Substitutions in a minibinder against RNA polymerase subunit omega

The target was DNA-directed RNA polymerase subunit omega, with the sequence: MARVTVEDCLENVDNRFQLVMLATKRARQIATKGAEPMVAEENDKPTVIALREIAEGKVTRDLLLEEDDD

The starting design was a 91-residue minibinder: SRVMNILRRIRVKFGLLSPSLAEKVQRIIELMKAAGSPRLERQVERPLAAAEYFYDDFAADERDDPDEDRLLTAVLSSFLDAMIQFIEAAQ

In silico complex, binder last:
Amino acid sequence: MARVTVEDCLENVDNRFQLVMLATKRARQIATKGAEPMVAEENDKPTVIALREIAEGKVTRDLLLEEDDD
Amino acid sequence: SRVMNILRRIRVKFGLLSPSLAEKVQRIIELMKAAGSPRLERQVERPLAAAEYFYDDFAADERDDPDEDRLLTAVLSSFLDAMIQFIEAAQ
Repeated sequence: MARVTVEDCLENVDNRFQLVMLATKRARQIATKGAEPMVAEENDKPTVIALREIAEGKVTRDLLLEEDDD
Repeated sequence: SRVMNILRRIRVKFGLLSPSLAEKVQRIIELMKAAGSPRLERQVERPLAAAEYFYDDFAADERDDPDEDRLLTAVLSSFLDAMIQFIEAAQ
């Protein structure tokens, strides 16, 4: 119920490699850098929140261009 | 190599979710060994490192949620299938 699917996410990324890279980077922002989720948390893990954000089109490949915090 | 070390680690880790994932990782190991290509290793390193982190982040939280387990497994399966196809095309 109310769960995101891989196919929902793939509509918003260029390929399956990009999905994993994008979801990983976003999940790190939420988990370790204090970023606020752009979707309701629903007690989900950061990786699941990131996937939901991608599926809703709120996180895009532009994130891969941003500097990481070392 | 760094890529082969990543592959060996995720074979174990992903196998905890599903034996099918471990089989796909093993296939990638075999394809990479057959290719012997430093260029190909450079192309797949970052995606593989991201996939390992994705699993590690998920596994660090011990809440049991079968729907999330199915989602993670599907995402990783799709990723590994795409990587196999990519490597086969580069052969």

All structures and binding effects described here were predicted by a model, and experiments might show something different.

The first variant, Ala82Gln, came out ahead in the prediction and became the working design. Ala82, in the binder's fourth helix, had rested against target Arg16 and Phe17. Glutamine kept both neighbours and added a hydrogen bond to the Arg16 backbone, a plausible benefit of its longer, polar side chain. Elsewhere, binder Phe58 gained a backbone hydrogen bond to target Lys45.

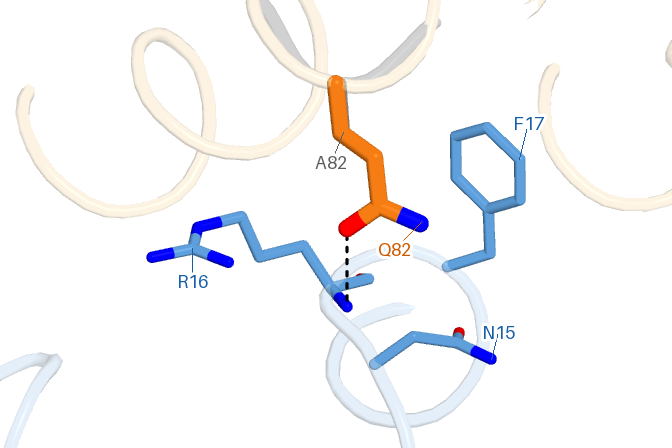
Ala82Gln beside target Asn15, Arg16 and Phe17, with the old side chain in gray, the new one in orange and target residues in blue. These views use one predicted model apiece and draw its polar contacts as dashes; some don't hold up in repeat predictions, and the text doesn't count them.

Arg46Lys, in the third helix, left predicted affinity about the same and was not kept. Arginine had formed a salt bridge with target Asp68, whereas lysine found no lasting partner, and binder Phe54 also lost contact with target Thr24. The salt bridge therefore seemed to contribute little.

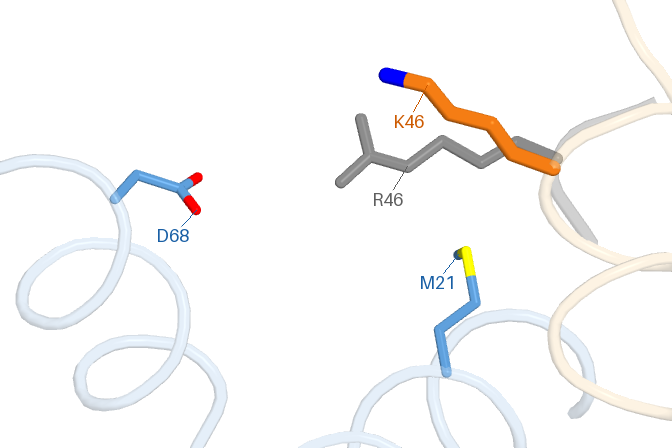
Arg46Lys with target Met21 and Asp68.

Phe58Tyr, further along that helix, was level with the working design in the prediction and was set aside. Either ring lay against target Lys45 and Thr47, although the variant lacked the backbone hydrogen bond to Lys45 and the contact between binder Phe54 and target Thr24. The added hydroxyl brought no new interaction.

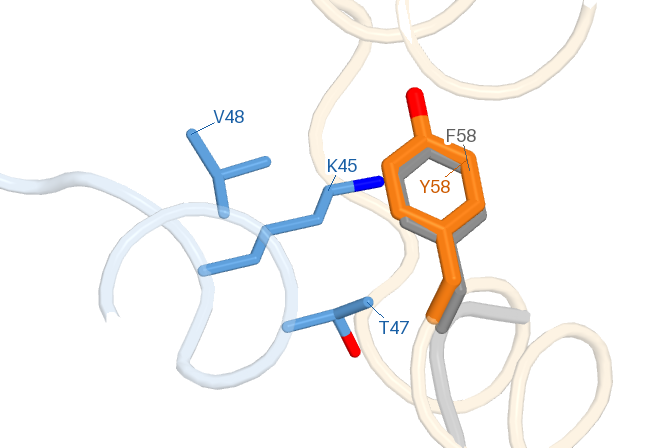
Phe58Tyr with target Lys45, Thr47 and Val48.

No change in affinity was predicted for Asp67Glu, in the fourth helix, so aspartate stayed. It had leaned on target Met1 and hydrogen-bonded to its backbone, while the longer glutamate only grazed that residue. Chain ends are often mobile, which may explain why a hold on the target's amino terminus was dispensable.

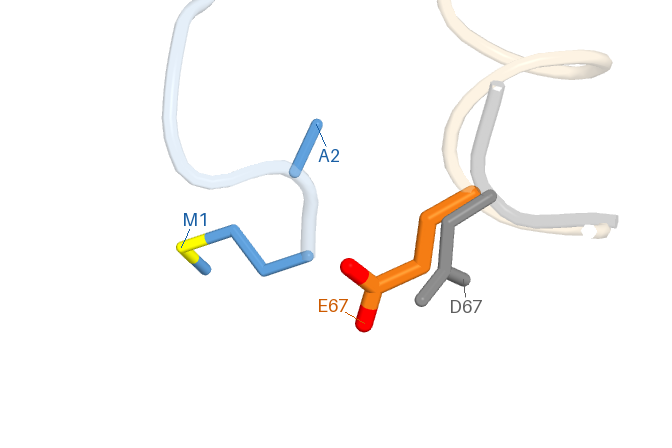
Asp67Glu with target Met1 and Ala2.

Tyr53Glu, in the third helix, was expected to enhance affinity and joined Ala82Gln in the working design. Tyrosine had lain across target Thr24 and Arg28. Glutamate gave up the threonine but stayed against Arg28 and formed a salt bridge with it. A carboxylate probably complemented this positively charged side chain better than a neutral aromatic ring did.

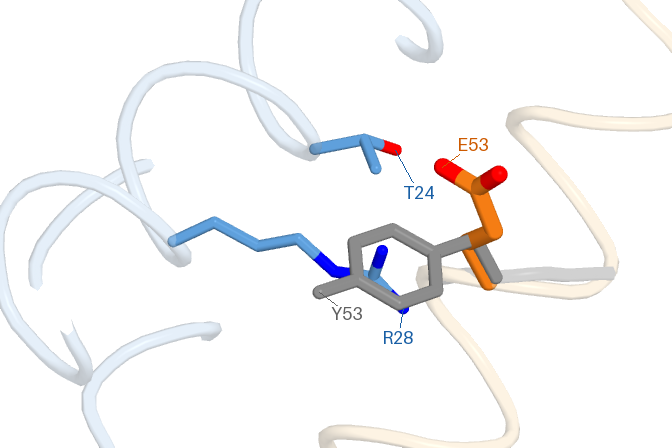
Tyr53Glu with target Thr24 and Arg28.

Asp65Ser made no appreciable difference to the prediction and was not carried forward. The position lay in the loop between the binder's third and fourth helices, and neither side chain engaged the target consistently, so removing the charge had no evident interaction to disturb.

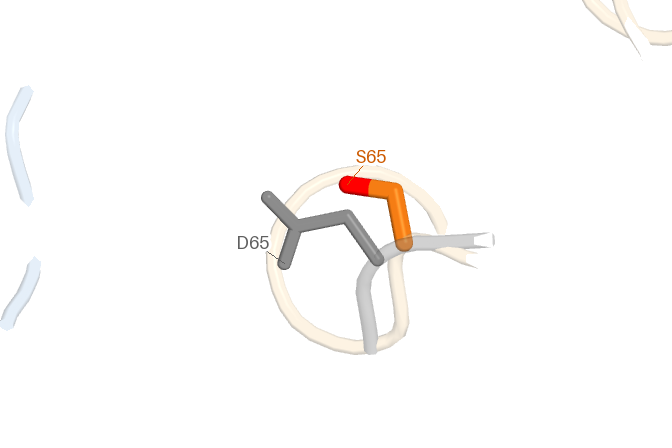
Asp65Ser, with no target residue near enough to be drawn.

With Phe54Leu, in the third helix, predicted binding was essentially unchanged, and phenylalanine remained. Its ring had sat among target Ala23, Thr24, Thr47 and Leu51, and leucine reached all of these except Leu51. A bulky aliphatic group could apparently stand in for the aromatic ring at this site.

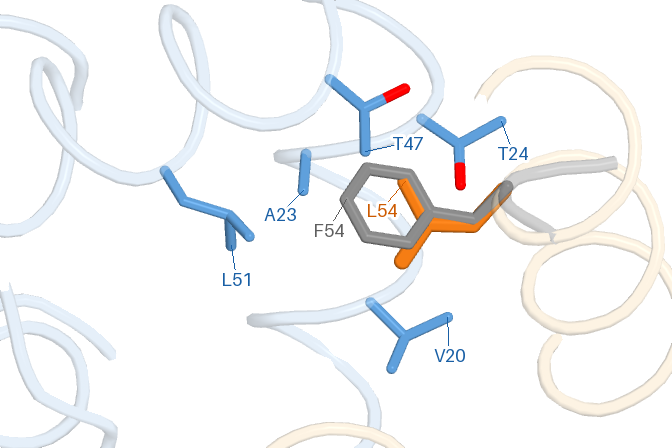
Phe54Leu among target Val20, Ala23, Thr24, Thr47 and Leu51.

Met83Lys, in the fourth helix, brought neither a predicted gain nor a loss and was dropped. Methionine had touched target Phe17, but lysine made no persistent contact. The third helix also shifted its contacts: binder Pro47 and Ala50 left target Met21, and Ala50 lost its backbone hydrogen bond to target Thr24. In exchange, binder Ala50, Phe54 and Phe58 met target Phe17, Val20 and Val48, respectively, which may have offset those losses.

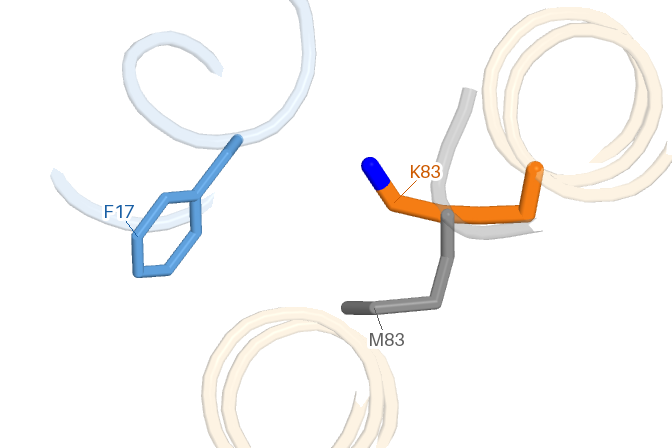
Met83Lys with target Phe17.

Ala50Ser, in the third helix, was neutral in the prediction, and the working design kept alanine. Serine preserved the contact with target Met21 and the backbone hydrogen bond to target Thr24, but no longer met target Val20. Its small size probably let it fit, although its hydroxyl gained no partner on the target.

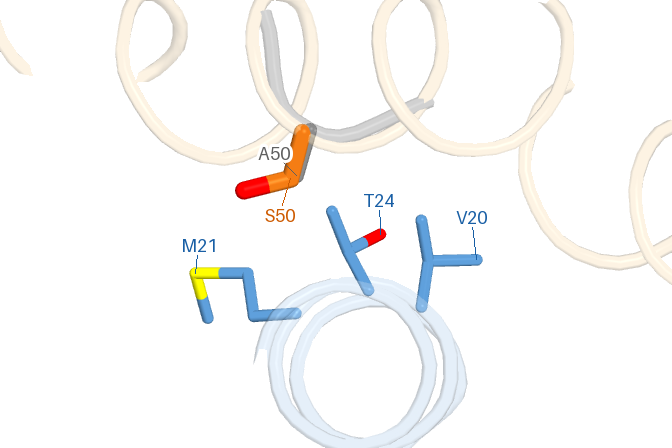
Ala50Ser with target Val20, Met21 and Thr24.

Gln82Tyr came out about even with the working design in the prediction and did not replace it. Tyrosine stayed against target Arg16 and Phe17 and extended to Asn15, but lacked glutamine's hydrogen bond to the Arg16 backbone. Binder Leu71 and Ser78 also lost their packing against target Thr5 and Arg16, respectively. The broader surface of the ring may have made up for what was given up.

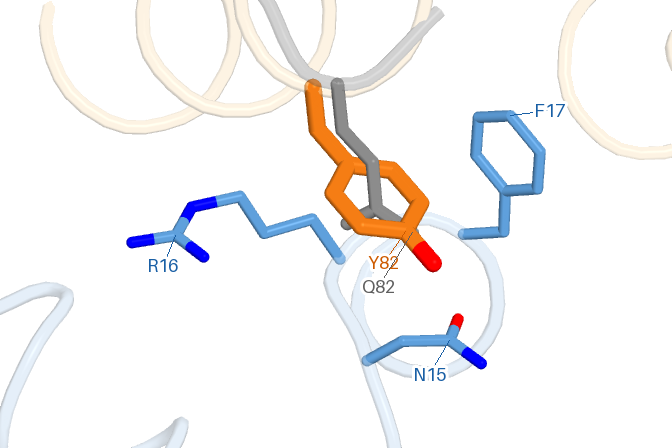
Gln82Tyr with target Asn15, Arg16 and Phe17.

Glu68Lys, in the binder's fourth helix, gave a predicted loss and was rejected. Glutamate had touched target Val48 while sitting near the like charge of target Asp44. Lysine kept the Val48 contact and replaced that apparent repulsion with a salt bridge, which would ordinarily look favorable. Binder Leu71 lost contact with target Thr5, but this had also happened without penalty in Gln82Tyr. The contacts thus did not explain the result.

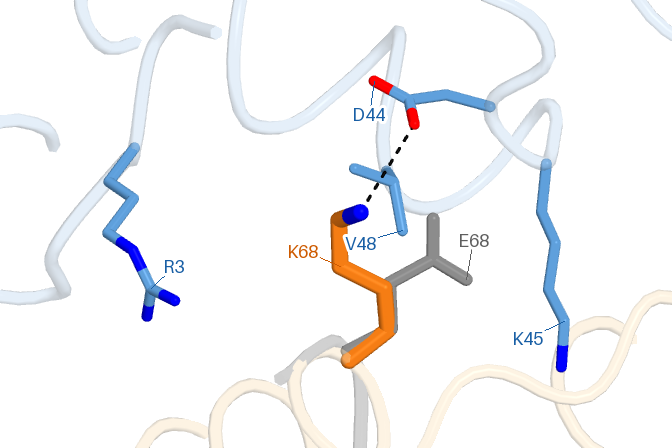
Glu68Lys with target Arg3, Asp44, Lys45 and Val48.

Glu62Arg, a charge reversal in the binder's loop, was not expected to alter affinity and was not adopted. Glutamate had made no stable contact, and arginine merely brushed target Lys45. Binder Glu68 gained a salt bridge to that lysine, while binder Arg63 lost its backbone hydrogen bond to it and binder Leu71 parted from target Thr5. These changes may have roughly cancelled.

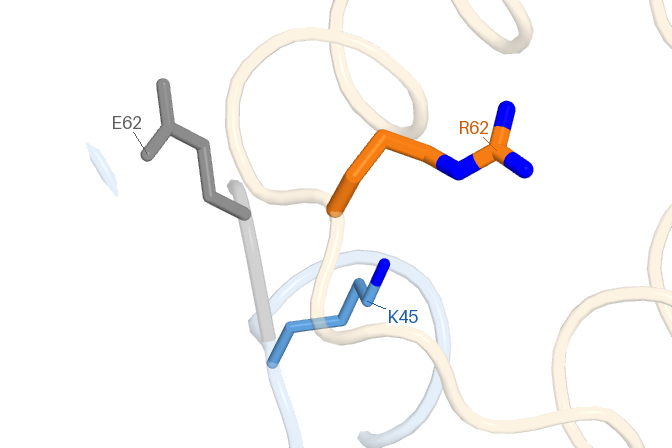
Glu62Arg with target Lys45.

Phe79Glu, in the fourth helix, came out behind in the prediction, so phenylalanine was retained. Both side chains lay against target Phe17 and Val20, but placing a carboxylate on these nonpolar residues probably cost it hydration without offering a compensating charge. Nearby, binder Ser78 and Gln82 lost their hydrogen bonds to target Arg16, and Ser78 its packing there too. New contacts from binder Ala74 to target Val6 and from binder Phe86 to target Arg16 evidently did not compensate.

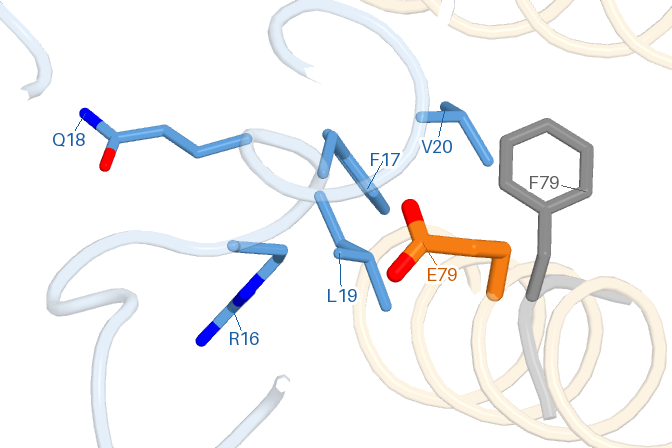
Phe79Glu with target Arg16, Phe17, Gln18, Leu19 and Val20.

Arg46Lys was tried again, now on the working design containing Glu53, and once more left the prediction unchanged and was not kept. In this background both arginine and lysine only skimmed target Met21, consistent with a position at the margin of the interface.

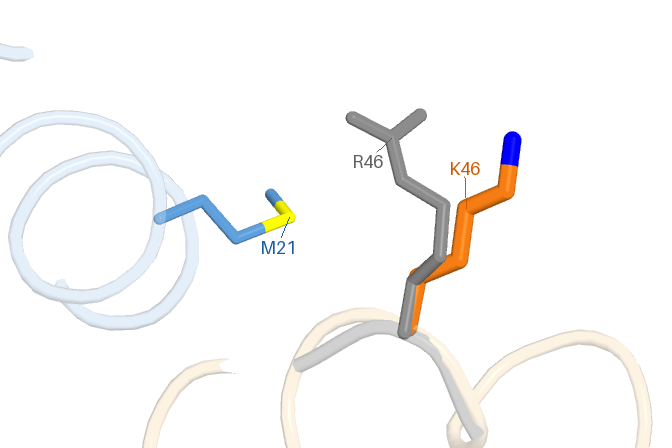
Arg46Lys with target Met21.

Glu68Asp yielded a predicted gain and was added to the working design. Like glutamate, aspartate touched target Val48 and stayed close to the negative charge of target Asp44, while binder Arg63 lost a hydrogen bond to the backbone of target Asn43. These contacts offered no clear reason for the gain. Since the longer lysine had fallen behind, a short side chain may simply have fitted better, though lysine differed in charge as well as length.

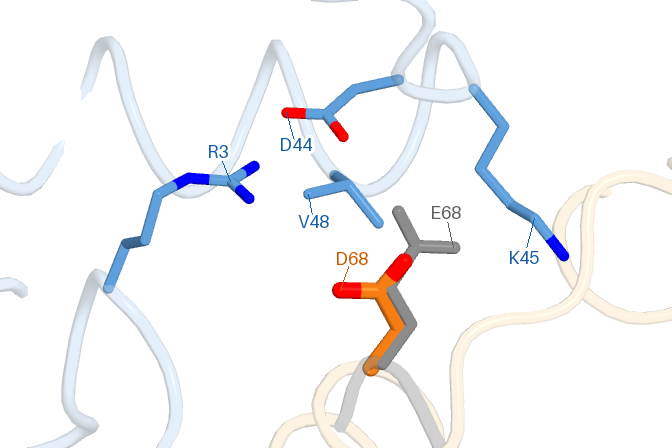
Glu68Asp with target Arg3, Asp44, Lys45 and Val48.

Phe54Ser was expected to reduce affinity greatly and was discarded. Where phenylalanine had filled the space among target Ala23, Thr24, Thr47 and Leu51, serine made only glancing contact with the threonines. Binder Phe58 also lost its contact with target Thr47, although binder Arg63 regained its hydrogen bond to the backbone of target Asn43. Given that leucine had been tolerated here, the likeliest cause was the loss of hydrophobic bulk rather than of aromaticity.

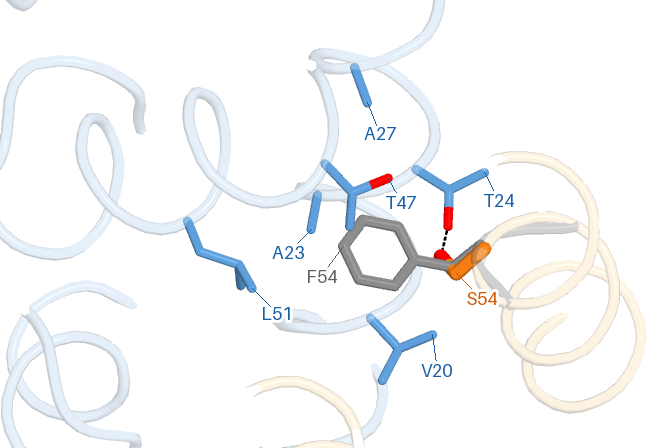
Phe54Ser among target Val20, Ala23, Thr24, Ala27, Thr47 and Leu51.

The best design overall was Tyr53Glu + Glu68Asp + Ala82Gln, which came out far ahead of the starting design in the prediction and had a confidently modelled interface. Its sequence was: SRVMNILRRIRVKFGLLSPSLAEKVQRIIELMKAAGSPRLERQVERPLAAAEEFYDDFAADERDDPDDDRLLTAVLSSFLDQMIQFIEAAQ

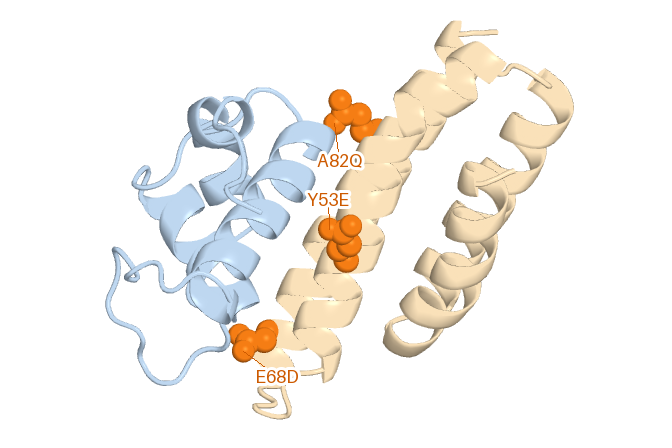
The whole final complex, with the target in pale blue, the binder in pale orange and the side chains of Tyr53Glu + Glu68Asp + Ala82Gln as orange spheres.

Taken together, the predictions favored a binder whose third and fourth helices covered the target's nonpolar surface with large hydrophobic side chains. Binder position 54 called for phenylalanine or leucine against target Ala23, Thr24 and Thr47, and position 79 did better with phenylalanine than with glutamate against target Phe17 and Val20. In the final model, binder Pro47, Met83 and Phe86 also surrounded target Phe17, binder Leu71 met target Val4, Thr5 and Leu51, and binder Val75 met target Val6. Of these binder residues only Met83 was varied, and it proved replaceable. Position 50 accepted either small residue tried, and position 58 either aromatic one.

Around this core, the predictions favored an acidic side chain at binder position 53, which paired with target Arg28 alongside binder Asp57. At position 82 they favored a residue larger than alanine beside target Arg16 and Phe17, with glutamine and tyrosine about equal, and at position 68 the short aspartate against target Val48. The substitutions tried at binder positions 46, 62, 65 and 67 offered no predicted advantage. The choices to avoid, by these predictions, were a small polar residue at position 54, a negative charge at position 79, and lysine at position 68, however attractive its salt bridge with target Asp44 appeared.